Client: The target is a DUF6974 domain-containing protein from a Rhodobacterales bacterium: MDTLLISYTTVDFRTKTEMELALRRWDENKEKWLKKFKDAGMTSNINTQIWNKEGVFRIGRIFMYKDEKAFIACQKIFREFENENSDINRKISSSRGIVLDENILT

My starting binder is a nanobody: QVQLQESGGGLVQPGGSLRLSCAASGSTSSILLMGWYRQPPGKQREWVATITNDGSIDYADSVKGRFAISRDNAKNTVYLQMNDLKPEDTAVYYCNAITLVDDSWGQGTQVTVSS

Predicted starting complex, target first:
Amino acid sequence: MDTLLISYTTVDFRTKTEMELALRRWDENKEKWLKKFKDAGMTSNINTQIWNKEGVFRIGRIFMYKDEKAFIACQKIFREFENENSDINRKISSSRGIVLDENILT
Amino acid sequence: QVQLQESGGGLVQPGGSLRLSCAASGSTSSILLMGWYRQPPGKQREWVATITNDGSIDYADSVKGRFAISRDNAKNTVYLQMNDLKPEDTAVYYCNAITLVDDSWGQGTQVTVSS
């Protein structure tokens, strides 16, 4: 069992244009951020556009951490990310789960 | 759950000092880190300072050298000492606590730096 904790984050934008800017900026800069996250102990990141809810501009983000130390270390990196992206209005909501069971069916 | 209550905000002249307090209650043993954020008028909330449960401290560049975060574990209280205050430090200051599974926020305390 390689993952202790999973974070489920939603990011809401007021407009489609703001969401698209955030997605483009991530795509342009993600190599830098993913290296920092990997070095801190993040084991996986999945980003989605939430497409099946009408009237919202929403990104779903999943972060997986090997242990509590990795989660804590990644919080510093998230704060740096937030500062570099403070010009984009967004509302962030997060929930976290401690892994009880993992079943890989492939 | 963790509940947070800020205090210590107010009106101060440029160059002055304030100390903010954040008292934590509820499931306080689960807290991994606490910090301060601020929301200036008309702007998004921005990070100010963080202290982890093992005592590691970080500051935003804009406040480094002027602000000091500290913790009293016996009182489950985190402080933000703010020195050499400037008009751009004017904001609602929020306390934050992060556990493994949840984020908690206080209601905020107003700091106004004006002559």

Where do they meet?

Consultant: On a helical stretch of the target around Phe71, Lys76 and Arg79, and a strand carrying Arg96. The binder's CDR1 and CDR2 face the helix, while CDR3 hydrogen-bonds along the strand. Numbering is sequential along each chain, with no antibody scheme. Every structure and binding outcome here is computed, not measured.

Client: Take that nanobody as the template. Should I expect L32N to boost binding?

Consultant: No, expect a decline. Leu32 in CDR1 rests against the target's Glu68, Phe71 and Ile72, and the mutant has no reliable pose. A polar amide probably suits this largely greasy patch poorly.

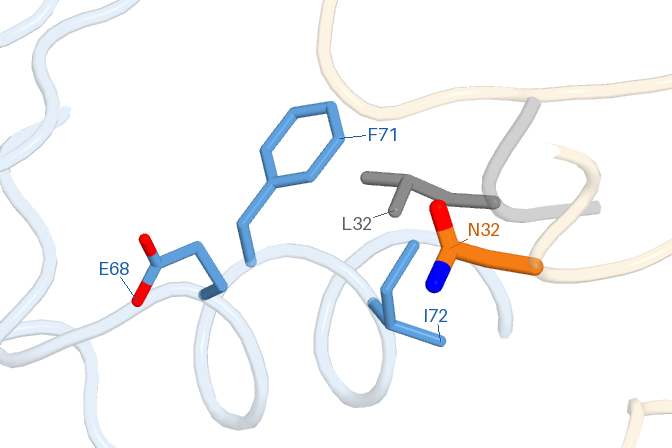
L32N beside the target's Glu68, Phe71 and Ile72, with the old side chain gray, the new one orange and target residues blue. These views use one predicted model apiece and draw its polar contacts as dashes; the text goes by what most predictions agree on, which may be fewer bonds.

Client: Suppose D58Y+D102E+D103R were introduced. What would happen to binding?

Consultant: It would probably weaken greatly, and the model cannot place this mutant with confidence. The template has two salt bridges, from Asp58 to the target's Lys76 and from Asp103 to its Arg96. Both acids go, and Arg103 could repel Arg96, but the three edits can't be judged separately.

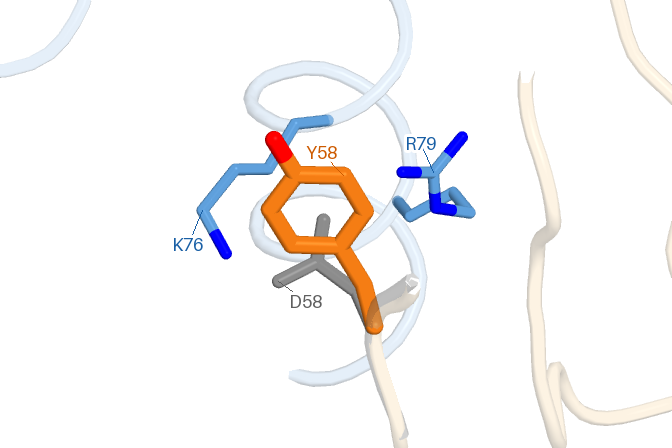
D58Y near the target's Lys76 and Arg79, overlaid on the template's pose.

Client: Is binding preserved in the T50A+I98L+D103N mutant?

Consultant: No, it's predicted to fall sharply, with no dependable pose. The binder's Thr50 lies against the target's Arg79, and its Ile98 against Phe71. These edits shrink the first side chain, reshape the second and neutralize Asp103, so any could contribute.

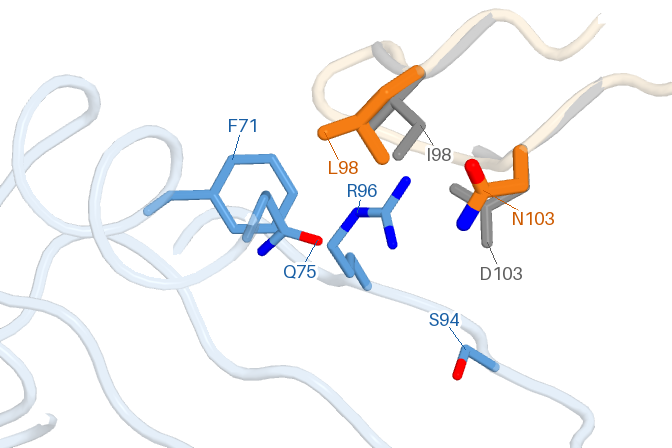
I98L and D103N on the template's pose, with the target's Phe71, Gln75, Ser94 and Arg96.

Client: Is binding diminished with D103Q alone?

Consultant: Yes, greatly diminished in the prediction, and the pose becomes uncertain. Glutamine can hydrogen-bond but has no negative charge to pair with the target's Arg96. Since this is the only edit, it suggests that the CDR3 salt bridge anchors the complex.

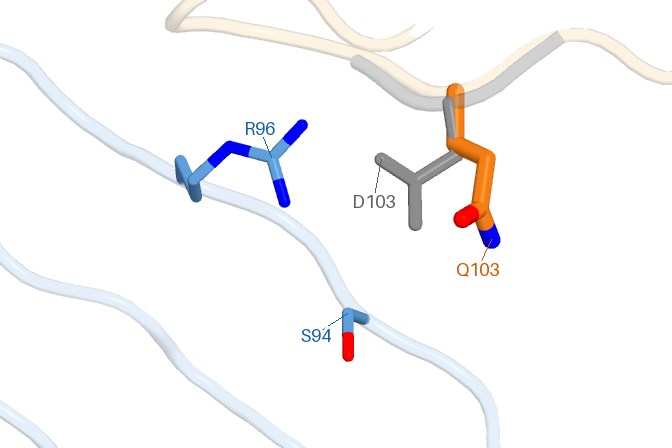
D103Q near the target's Ser94 and Arg96, overlaid on the template's pose.

Client: Should I expect L33V+L100D+V101Y to boost binding?

Consultant: No, expect a steep decline and no settled pose. In the template, Leu33 touches the target's Gln75, Leu100 its Glu68 and Ile98, and Val101 that same isoleucine. Asp100 would replace a hydrophobic contact with an acid near another acid, which is a plausible culprit, though not an isolated one.

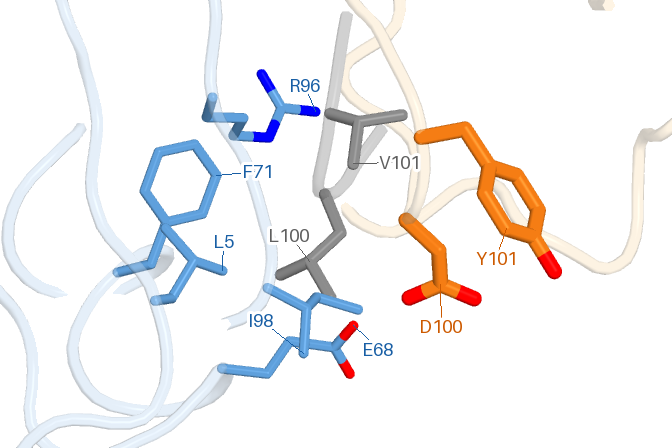
L100D and V101Y with the target's Leu5, Glu68, Phe71, Arg96 and Ile98.

Client: What would happen if D102E were introduced by itself?

Consultant: Probably little change at all. The binder's residue 102 hydrogen-bonds to the target's Arg96 through its backbone, both before and after. That presumably leaves room for a longer acid. The template stays as it is.

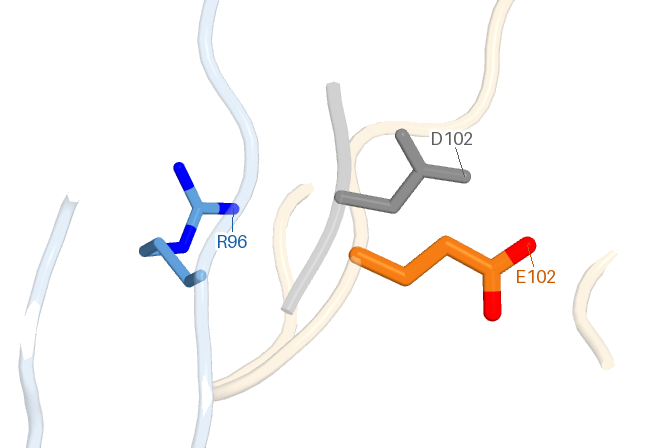
D102E beside the target's Arg96.

Client: Is binding preserved in the D103Y mutant?

Consultant: No, the predicted loss is large, and no convincing pose emerges. An aromatic ring can stack on arginine, but here it apparently cannot replace the charge pairing between Asp103 and the target's Arg96.

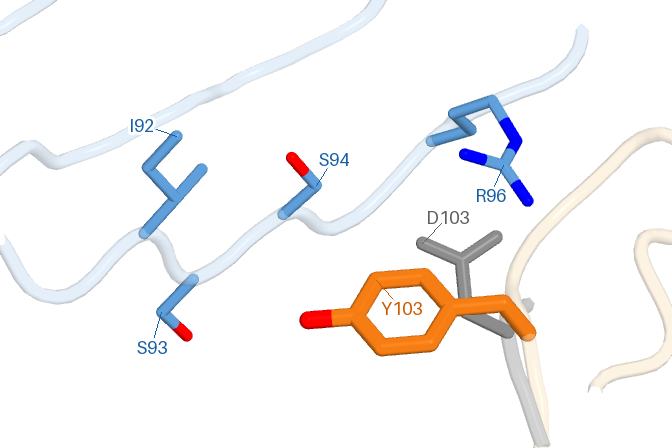
D103Y on the template's pose, near the target's Ile92, Ser93, Ser94 and Arg96.

Client: Is binding diminished with T50S?

Consultant: No, it should be undiminished, though no better. Lacking threonine's methyl group, Ser50 loses steady contact with the target's Arg79, while the binder's Trp47 gains a backbone hydrogen bond to the target's Asn83. Either these offset each other or the lost contact matters little. The template keeps Thr50.

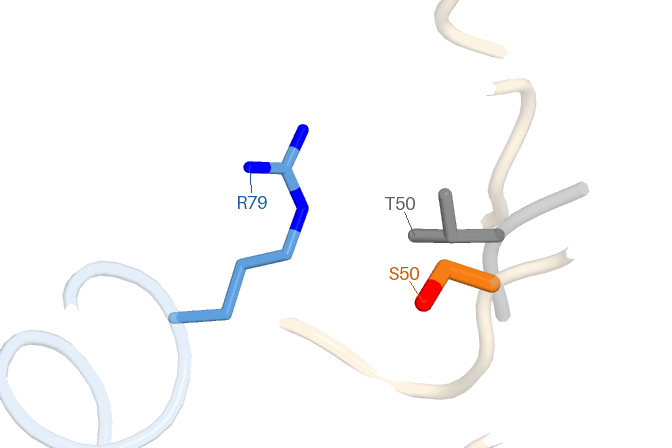
T50S beside the target's Arg79.

Client: Should I expect L33N+T99S+D102E to boost binding?

Consultant: No, expect a decline, with the pose in doubt. D102E is neutral alone, which points toward the other two. The binder's Thr99 bonds to the target's Arg96 through its backbone, as serine also could, so I suspect the loss of Leu33's packing against the target's Gln75. That remains an inference.

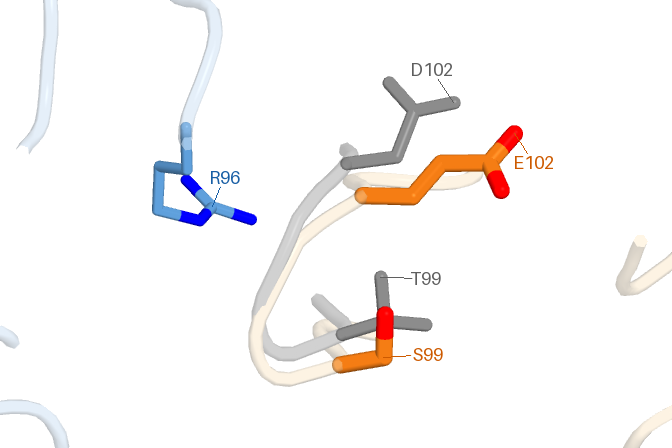
T99S and D102E alongside the target's Arg96.

Client: Suppose L32D+I98W+D103V were introduced. What then?

Consultant: Binding would probably weaken drastically, and the mutant finds no trustworthy pose. Asp32 brings a charge to the patch around the target's Phe71, Trp98 may crowd that same ring, and Val103 cannot form the salt bridge. Losing Asp103 could be enough, so this says little about tryptophan.

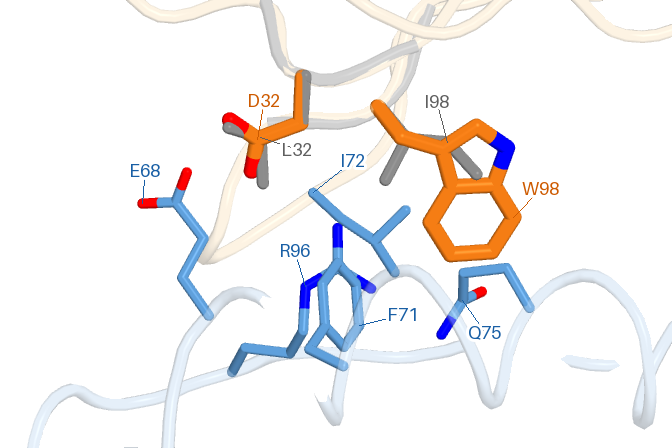
I98W and L32D on the template's pose, with the target's Glu68, Phe71, Ile72, Gln75 and Arg96.

Client: Is binding preserved in the L33Q+L100G+D103T mutant?

Consultant: No, it's expected to be much reduced, and the placement is unreliable. Two of the binder's packing leucines go along with Asp103. Glycine offers no side chain to the target's Glu68 and Ile98, and may loosen the backbone that bonds to Arg96. Their separate costs are unknown.

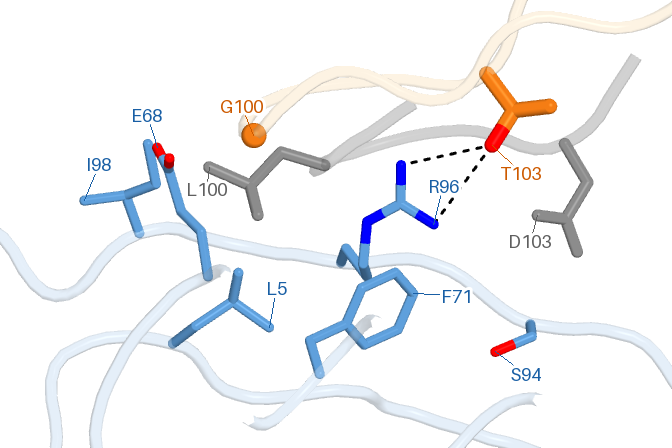
L100G and D103T with the target's Leu5, Glu68, Phe71, Ser94, Arg96 and Ile98.

Client: Is binding diminished with D58I+L100H+D103T?

Consultant: Yes, heavily, according to the model, which gives no firm pose. The acids facing the target's Lys76 and Arg96 are both removed, and a polar ring replaces Leu100. With Asp103 gone again, I can't tell how much the other edits matter.

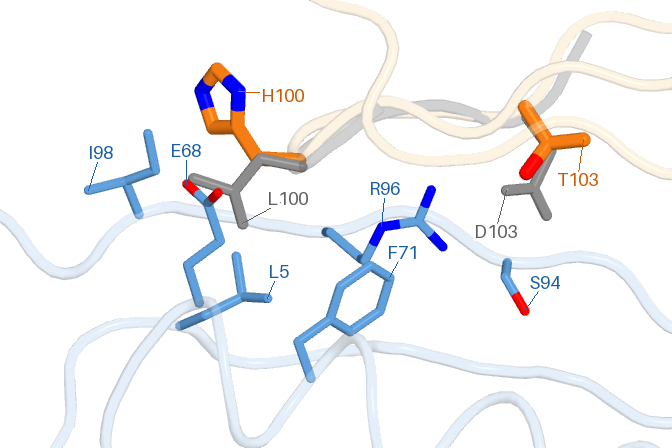
L100H and D103T on the template's pose, near the target's Leu5, Glu68, Phe71, Ser94, Arg96 and Ile98.

Client: Should I expect T52I+D58Q+V101L to boost binding?

Consultant: Yes, a boost is likely. In CDR2, Thr52 only grazes the target's Ile72, whereas Ile52 packs against its Lys76. Gln58 gives up the salt bridge but hydrogen-bonds to that lysine's backbone and lies against both it and Arg79. Meanwhile the binder's Asp54 picks up a salt bridge to Lys76, so the charge still has a partner. In CDR3, Leu101 reaches the target's Gly97 as well as its Ile98.

No single edit can take the credit, but the fuller enclosure of Lys76 may help. This mutant becomes the template, with all three edits.

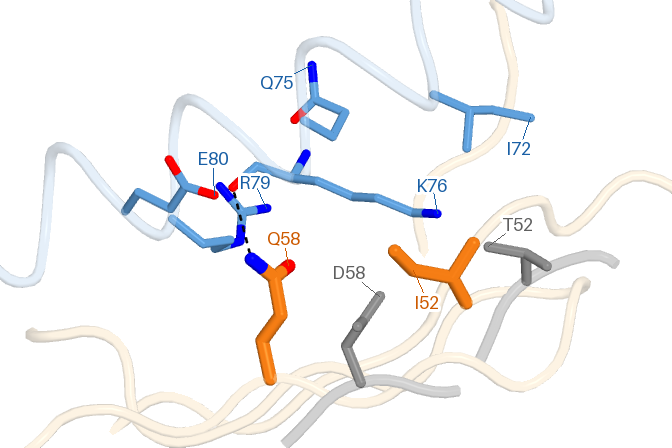
D58Q and T52I with the target's Ile72, Gln75, Lys76, Arg79 and Glu80.

Client: Suppose I52Y were introduced into that template. What would happen?

Consultant: Binding would likely improve. Tyr52 keeps the packing against the target's Lys76 and adds a hydrogen bond to its backbone. Tyrosine seems to fit because its ring can lie along the lysine's hydrocarbon stem while its hydroxyl reaches a polar partner. The edit joins the template.

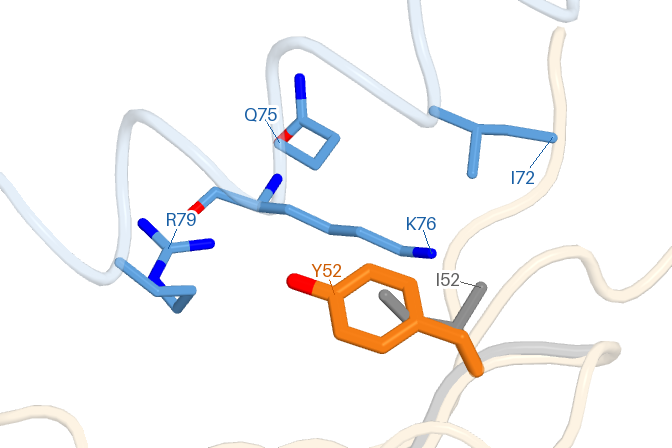
I52Y with the target's Ile72, Gln75, Lys76 and Arg79.

Client: Is binding preserved in the Y52H+Q58E+D103G mutant?

Consultant: No, a large drop is predicted, with no clear pose. His52 is shorter than tyrosine, and Glu58 lacks glutamine's hydrogen-bond donor, so both bonds to the backbone of the target's Lys76 are at risk. But Gly103 also removes the salt bridge to Arg96, which could account for the drop by itself.

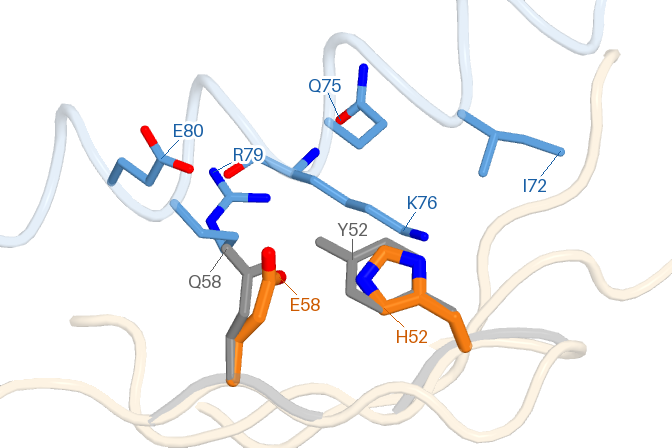
Q58E and Y52H on the template's pose, with the target's Ile72, Gln75, Lys76, Arg79 and Glu80.

Client: Is binding diminished with S56D?

Consultant: No, it's predicted to stay about level. Ser56 in CDR2 hydrogen-bonds to the target's Lys76, and Asp56 trades that for packing and a salt bridge. The binder's Asp54 already pairs with this lysine in the template, so a second acid may add little. Ser56 stays.

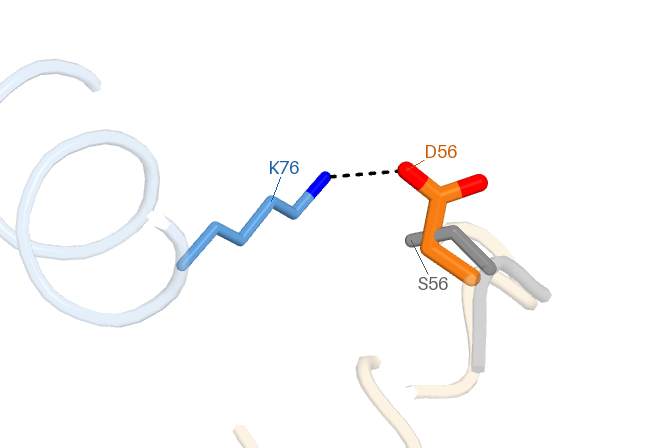
S56D beside the target's Lys76.

Client: Should I expect Y59F to boost binding?

Consultant: No, expect no change. The binder's residue 59 bonds to the target's Asn83 through its backbone, with either ring, so the hydroxyl appears dispensable. The template keeps Tyr59.

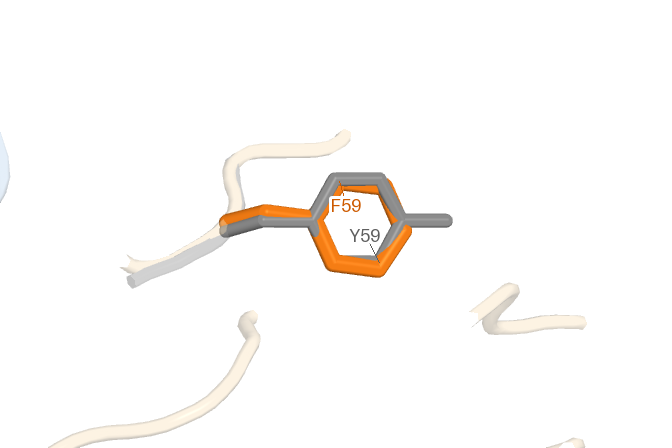
Y59F, with no target residue close enough to be drawn.

Client: Which design is best overall?

Consultant: The template with T52Y+D58Q+V101L relative to the start. It has a confidently modelled interface and is predicted to bind far better than the original nanobody: QVQLQESGGGLVQPGGSLRLSCAASGSTSSILLMGWYRQPPGKQREWVATIYNDGSIQYADSVKGRFAISRDNAKNTVYLQMNDLKPEDTAVYYCNAITLLDDSWGQGTQVTVSS

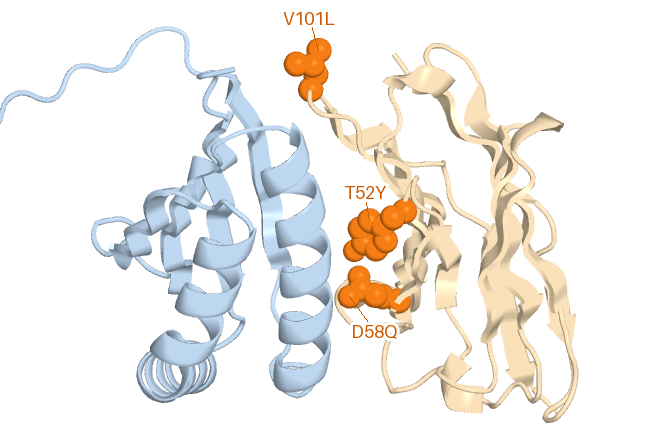
The whole final complex, with the target pale blue, the binder pale orange and side chains that differ from the start as orange spheres.

Client: So what does this target want from a binder?

Consultant: The predictions favor, above all, keeping the binder's Asp103 opposite the target's Arg96. Every mutant without that acid fares far worse, including two single edits. Beside it, binder residues 99, 100 and 102 hold Arg96 through backbone bonds, and position 102 accepts either acid.

They also favor hydrophobic packing, with Leu32 and the binder's Ile98 against the target's Phe71, Leu33 against Gln75, and Leu100 and Leu101 near the target's Leu5 and Ile98. Only Leu32 is probed alone, so the others are less certain.

Around the target's Lys76, they favor side chains that both pack and hydrogen-bond: Tyr52, and Gln58 as part of a combined edit, with Asp54 supplying the charge. An extra acid at 56 brings no predicted gain, and conservative swaps at 50 and 59 matter little. Avoid neutralizing or reversing the charge at 103, and be wary of polar or charged replacements for the packing leucines.